The binder covers a patch of the nucleotide-binding protein CD630_34000 where a helix lies beside a strand. Hydrophobic side chains line this surface, with polar and charged ones among them and in the flanking loops.

Target sequence: MKFVIVTGLSGSGKSETMRALEDMGFYCVDNLPPALITKFAELCYQPNSSIDKVALGIDIRGRKFFEALHESLNYLEKENYEYEMVYLDCNDDVLLKRYKMTRRNHPLAKDMQIPEGIKMERKIMEPLKELSTCIIDTTNMKPKDLKEEIKKIYSSGEDNPNLTISVVSFGFKHGILADADLVFDVRFLPNPYYVEELRAKTGDDKEVRDYVMNSKISEEFYVKLLDMIHFLVPQYIEEGKQHLVIGVGCTGGRHRSVTITNLIAEDLSNKGYRVVKKHRDSMLR

Starting design, a 91-residue minibinder: SSEEDETIIEKLVALFRERQKLRRERRENGDDDDDEEEDEEFEKLFMKLIDKLFPGLGGILEELLEGIGVSINDISEEEFKRLLREAVRRR

Backbone model:
Amino acid sequence: MKFVIVTGLSGSGKSETMRALEDMGFYCVDNLPPALITKFAELCYQPNSSIDKVALGIDIRGRKFFEALHESLNYLEKENYEYEMVYLDCNDDVLLKRYKMTRRNHPLAKDMQIPEGIKMERKIMEPLKELSTCIIDTTNMKPKDLKEEIKKIYSSGEDNPNLTISVVSFGFKHGILADADLVFDVRFLPNPYYVEELRAKTGDDKEVRDYVMNSKISEEFYVKLLDMIHFLVPQYIEEGKQHLVIGVGCTGGRHRSVTITNLIAEDLSNKGYRVVKKHRDSMLR
Amino acid sequence: SSEEDETIIEKLVALFRERQKLRRERRENGDDDDDEEEDEEFEKLFMKLIDKLFPGLGGILEELLEGIGVSINDISEEEFKRLLREAVRRR
């Protein structure tokens, strides 16, 4: 059973994601109230069910949405019902352009301007983003690119049925990554924060990556890090582990941790593993 | 098997019960402006799920509901369970 919960910002690509999953044979359900998730899951997870791949589209609706969602997710975990939560994200500027080009109103923009509605939705959705196991940033994606990314993550479980590797960057000042199986502290690497030209950038920028990796310590660390990961991953597959969370932390979660996370995720993906990448704190201060 | 069918029926009834509880709570709290749209969405979802679990059952259940002149959103849990069992027997 593959059980995927799809959510994210309005205009970020939720409908396209649901269509891609449906094309891959997922039984897709939109607009399920969170209070119904547990009973729906009980139907899906029963023996001899004809449903083997499920995608639930979830939007914030009604009072007590997060309370009901937390209760339902806790139930799924308690019953050992495995699920993945995917959050669709997009930069505010790009979302604004999308709404202007389509002349659609933002759902929260009845009594305010569209940019204000986008900012409000982002604030409201932040707790849901924090609960998500996978974040897909659609800022630079056309619909075809998003479909290909969804296929890459959720292509047949028979191709990579045993393990999904999540590589997650975080900042220690924003709290440790509580669900990590492996945690690497990279605060000893060269710190771009003290370089004025790099301070506002992230580890997604080539200049930041080059600065972080331009030292013997960084190179030696990365070689040892990959060697350890390459040893461990096959062992976890043989053990029957289905999810591996690798956390990489620096102080703020913007430069060093993002750099190393990107490098690990690229290496593992190139080796044919099913890899999901998340930068938890890269846009925080 | 008949035992497996009854298990699925019981779980469908439990989902229906929870939906009706949620619907009742929303009316009592004054969150009912979108009730007709939500009822339509739920009906589509629920009938599709029933047909997926019991192929062909959706059509039979629709006929039974038409025969009593009531929407699936408005019947009692007991009547839903009875109709569902009747529909399963007829397929």

All structures and binding outcomes here are computed rather than measured. At the start, the binder's first helix lies along target L36, K39 and L43, while its second covers target Y27, V29 and F40. Each mutant is made from, and compared with, the best design so far, called the incumbent.

Do E18Q, R19Y and K48R damage binding? They do; predicted binding suffers. In the incumbent, these binder positions rest against target K39, L36 and Y27, respectively. Losing an acid beside K39 may cost some attraction, but the mutant cannot be placed reliably, so its contacts are unknown.

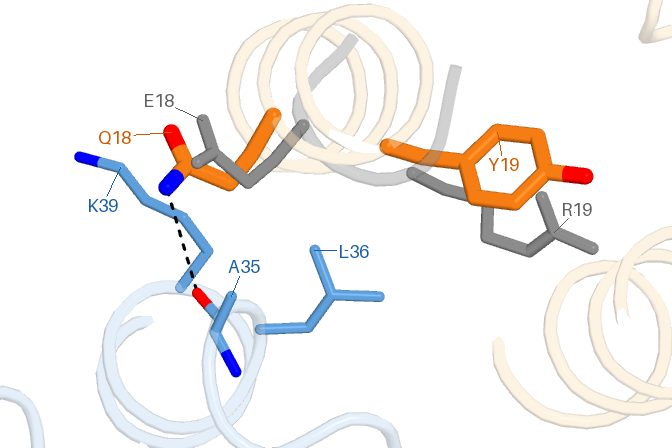
E18Q and R19Y near target A35, L36 and K39, with old side chains gray, new ones orange and target residues blue. Each close-up shows one of several predicted models, with close polar atoms joined by dashes; the description keeps to bonds found in a majority of the models.

Is binding stronger or weaker with K11L and L45K? Much weaker, by prediction. Binder K11 lies against target E42 and L43, and binder L45 against target V29. The mutant's pose is uncertain, but removing a positive charge near an acid and adding one beside a valine could both hurt.

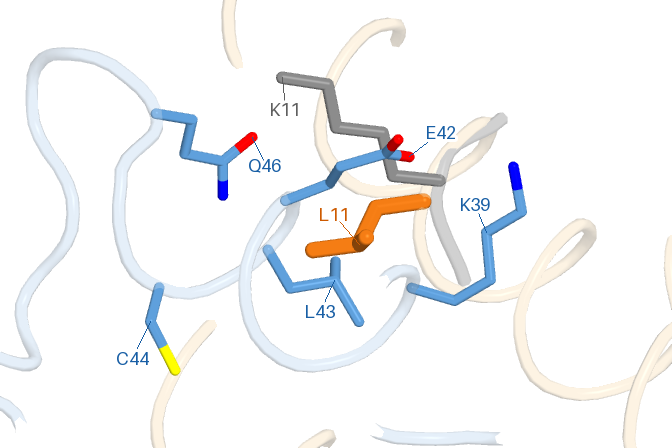
K11L laid onto the earlier design's pose, near target E42 and L43.

Is the L12K, L45F mutant an improvement over the incumbent? No, it is a large predicted step backward. The original leucines meet target L43 and V29, and no dependable pose emerges without them. Lysine may be too polar for the first site, or phenylalanine too bulky for the second.

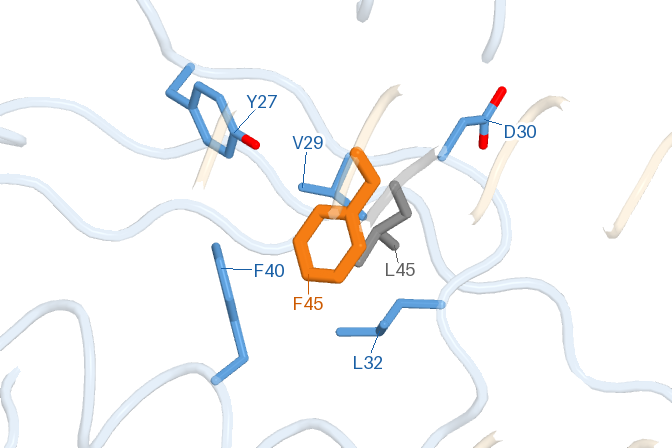
L45F near target Y27, V29 and F40.

Is the L12F, D34F, K48R mutant worth making for tighter binding? Likely so: predicted binding improves, and it becomes the incumbent. Binder F12 keeps the contact with target L43 using a larger hydrophobic group, while binder F34 finds no steady partner. Binder R48 stays against target Y27 and adds a hydrogen bond to the backbone of C28.

Elsewhere, binder L49 reaches target L43, and binder E4 loses its hydrogen bond to target N48. The ring at 12 or the new bond at 48 may explain the gain, but neither is isolated.

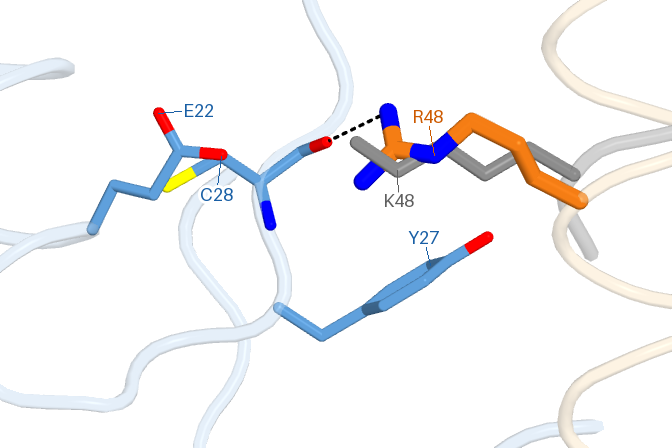
K48R near target E22, Y27 and C28.

Is it fair to say that the D31E, E41R mutant outperforms the incumbent? Yes, it is predicted to bind better, and both mutations carry forward. Binder position 31 only grazes target R63 with either acid. Binder R41 settles against target N31, which the glutamate hardly reached. That packing may help, although it also brings a positive charge near target R61.

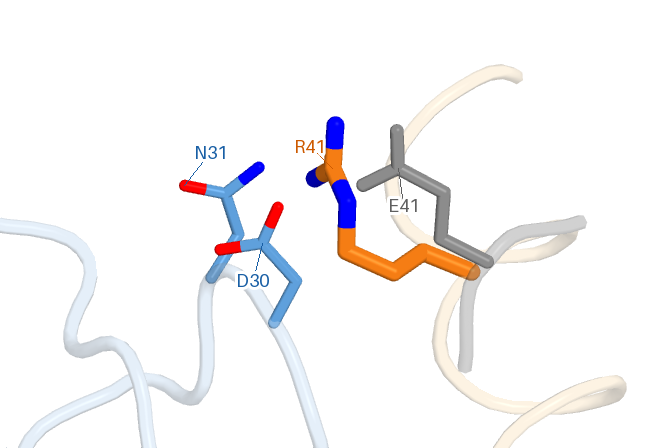
E41R near target D30 and N31.

Do A14V, F42H and L49S harm binding? They do; predicted binding falls sharply. Binder A14 touches target K39, and binder F42 has no regular partner. Binder L49 nestles among target Y27, F40 and L43, with a backbone hydrogen bond to Y27. Small, polar serine would probably fill that space poorly, though the mutant's placement is unresolved.

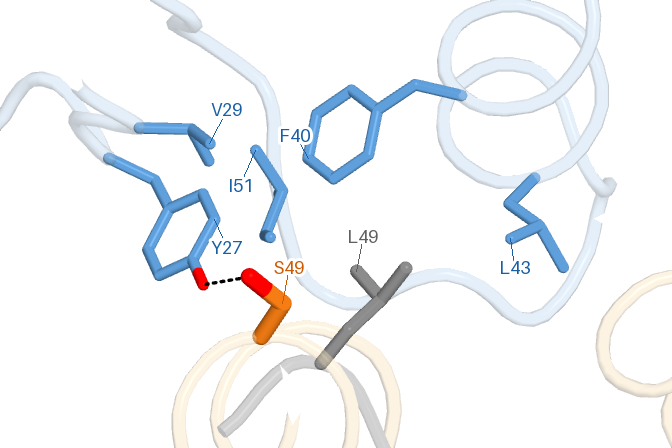
L49S near target Y27, F40 and L43.

Which word fits binding with L45M, D51N and E77P: stronger or weaker? Stronger, as modelled, so this mutant takes over as incumbent. Binder M45 touches target V29 just as leucine did, and binder positions 51 and 77 make no lasting target contact before or after. Flexible methionine may fit better, but the contacts do not explain the gain.

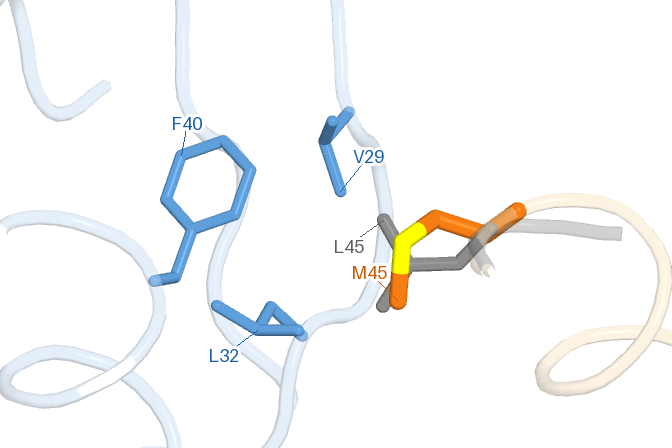
L45M near target V29, L32 and F40.

Does the E31Y, R48A, L49M mutant improve on the incumbent? No, predicted binding is far worse. In the current incumbent, binder E31 forms a salt bridge with target R63, which tyrosine merely brushes. Binder position 48 skims target Y27 either way. Binder M49 keeps the backbone bond to Y27 but trades packing there for target L43. The lost bridge and shifted packing are both plausible costs.

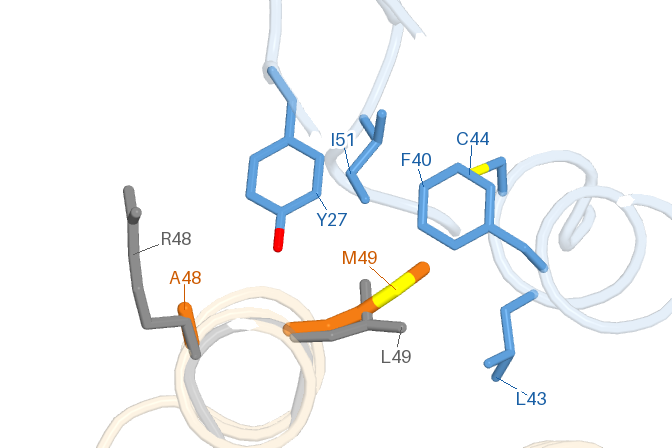
L49M and R48A near target Y27, F40 and L43.

Is the E4R, E66W mutant worth synthesizing? No, it is expected to bind far worse. Binder position 4 hardly reaches target N48 with either charge, and binder position 66 has no steady target contact in either form. Binder K11 even gains contact with target E42, so the interface offers no clear explanation.

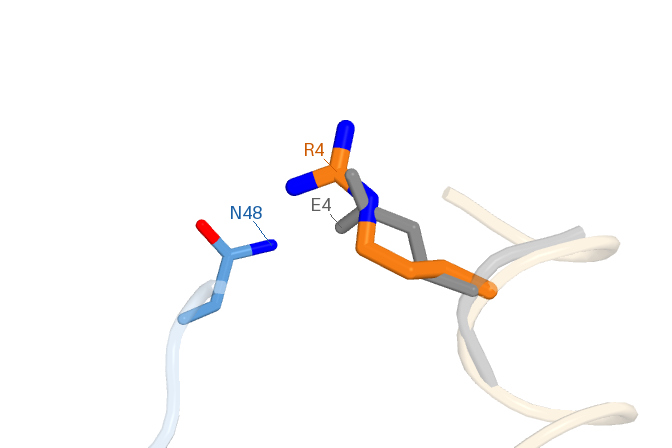
E4R near target N48.

Can we say that the F12Q, R19Y, F54M mutant outperforms the incumbent? No, it falls far short in the prediction. Binder Q12 still meets target L43, binder Y19 still meets target L36, and binder position 54 remains without a partner. Binder R41 gains a hydrogen bond to the backbone of target D30. A polar amide may simply be a poor substitute for a ring against leucine.

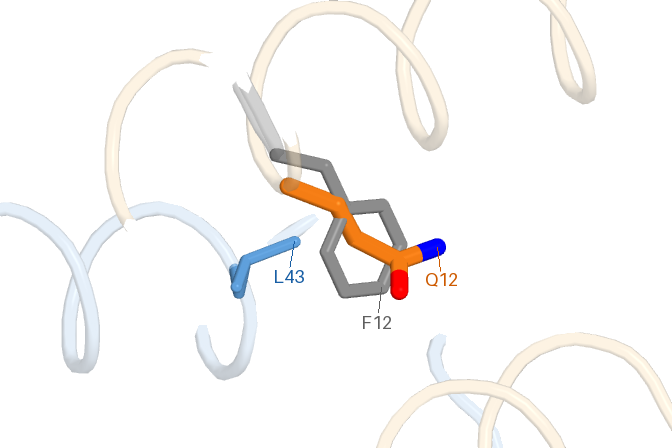
F12Q near target L43.

Do E18L, R19L and K52P damage binding? They do, severely, by prediction, and no trustworthy pose remains. Binder E18 and R19 lie against target K39 and L36. Binder K52 touches target Y27, S50 and I51, with a backbone hydrogen bond to S50. Proline removes that long side chain and may distort the second helix.

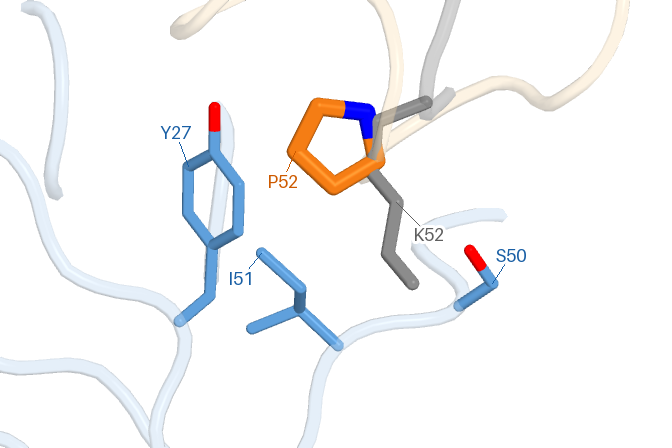
K52P near target Y27, S50 and I51.

Is binding stronger or weaker with F12L and R41Q? Weaker, as computed. Binder L12 still touches target L43, but binder L53 loses its contacts with target L43 and I51. Binder Q41 removes the like charge near target R61 and only grazes N31. Phenylalanine may support the surrounding hydrophobic cluster, though the change at 41 could matter too.

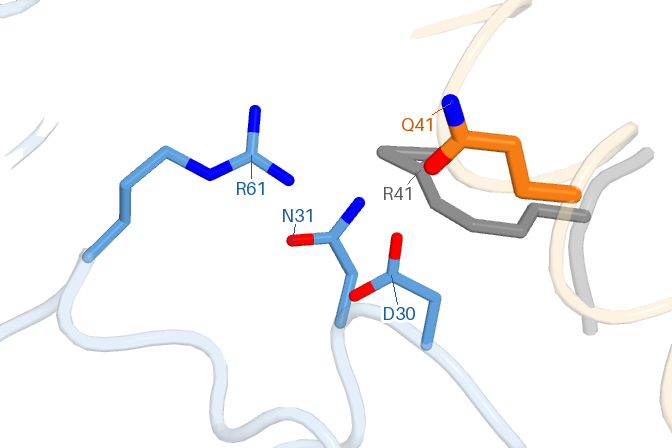
R41Q near target D30, N31 and R61.

Is the E18A, F34G, F42V mutant an advance on the incumbent? No, it is a major predicted setback. Binder A18 scarcely reaches target K39, against which the glutamate rested. The phenylalanines' faint contacts with target R61 and L36 vanish, and binder L53 loses target I51. Shrinking these side chains together probably removes support for the interface.

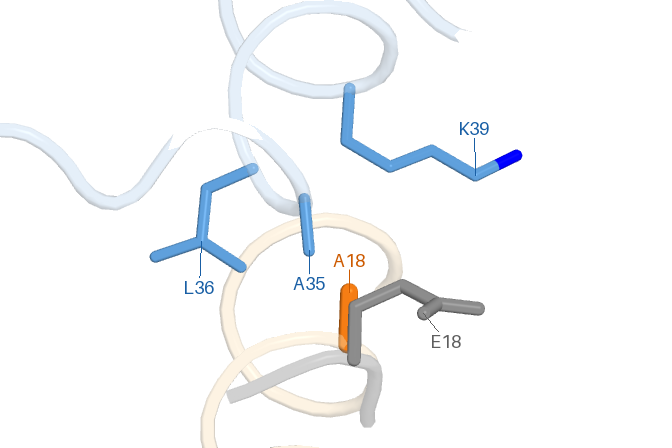
E18A near target A35, L36 and K39.

Would the L22I, R41K mutant be worth making for tighter binding? No, its predicted binding is worse. Binder I22 keeps target P33 and adds L36, but binder K41 has no consistent partner. Meanwhile, binder R26 approaches the like-charged target R61, and binder K52 loses target Y27. Those shifts may outweigh the added packing.

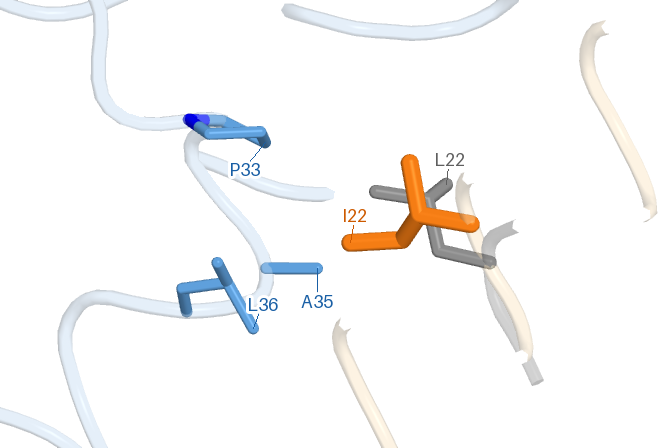
L22I near target P33, A35 and L36.

Is it accurate to say that the E31Y, F34M, F42G mutant beats the incumbent? No, it is predicted to do far worse. Binder Y31 gives up the salt bridge to target R63, although binder M34 now rests on target R61. Binder G42 loses a light touch on target L36 and may loosen its helix. Both mutants containing E31Y fare poorly, which suggests that the bridge matters without isolating it.

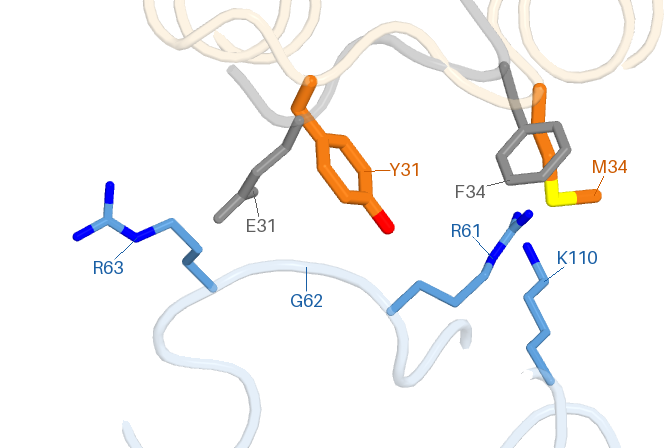
E31Y and F34M near target R61, G62 and R63.

Do R26I, L49M and L53V hurt binding? They do; modelled binding drops steeply. Binder I26 loses glancing contacts with target P33, D59 and R61. Binder M49 reaches target L43 and I51 but again stops packing against Y27. The shorter binder V53 lets go of L43 and I51, and methionine apparently cannot compensate.

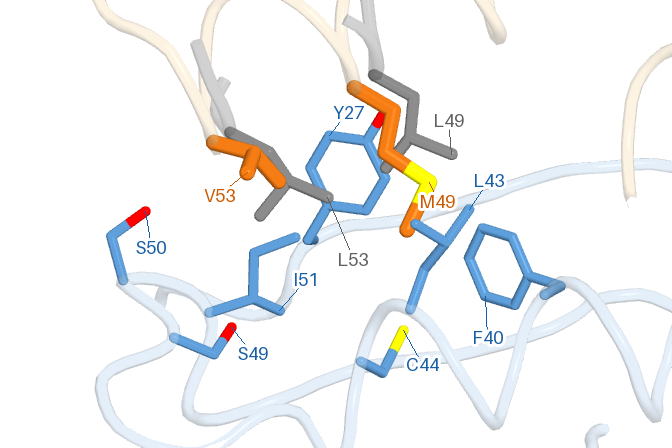
L49M and L53V near target Y27, F40, L43 and I51.

Do K11R, R19I and L49A make binding stronger or weaker? Far weaker, by prediction. Binder R11 adds contacts with target E42 and Q46, including a hydrogen bond to the E42 backbone, and binder I19 keeps target L36. Binder A49 retains the backbone bond to target Y27 but loses its packing against Y27 and F40. That loss may dominate, even though binder M45 now reaches F40.

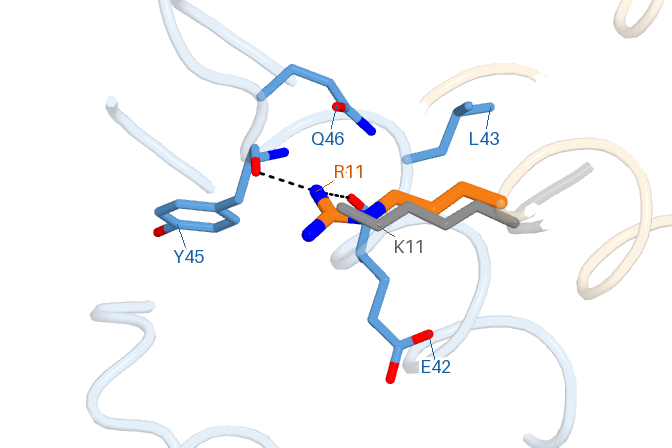
K11R near target E42, L43 and Q46.

The best design overall carries L12F, D31E, D34F, E41R, L45M, K48R, D51N and E77P. It is predicted to bind far better than the start, with a confidently modelled interface.

Final sequence: SSEEDETIIEKFVALFRERQKLRRERRENGEDDFDEEEDERFEKMFMRLINKLFPGLGGILEELLEGIGVSINDISPEEFKRLLREAVRRR

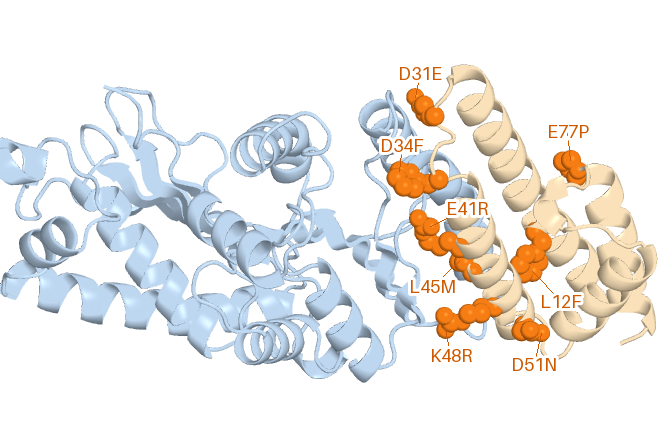
The final complex, with the target pale blue, the binder pale orange and side chains that differ from the start as orange spheres.

The predictions favor a well-filled hydrophobic center: binder F12 against target L43, M45 against V29, L49 against Y27 and F40, and L53 against L43 and I51. Binder L15, never mutated, spans target L36, K39 and L43. At the rim, they favor binder E18 beside target K39, E31 paired with R63, and K52 along S50 and I51. Binder R41 also belongs to the favored set, despite the nearby like charge.

Because every mutant combines mutations, these preferences remain inferences. The predictions argue against polar or charged residues at binder positions 12 and 45, losing the acids at 18 and 31, and glycine or proline in the second helix. Most consistently, they favor keeping leucine at 49, since every mutant that replaces it is computed to bind far worse.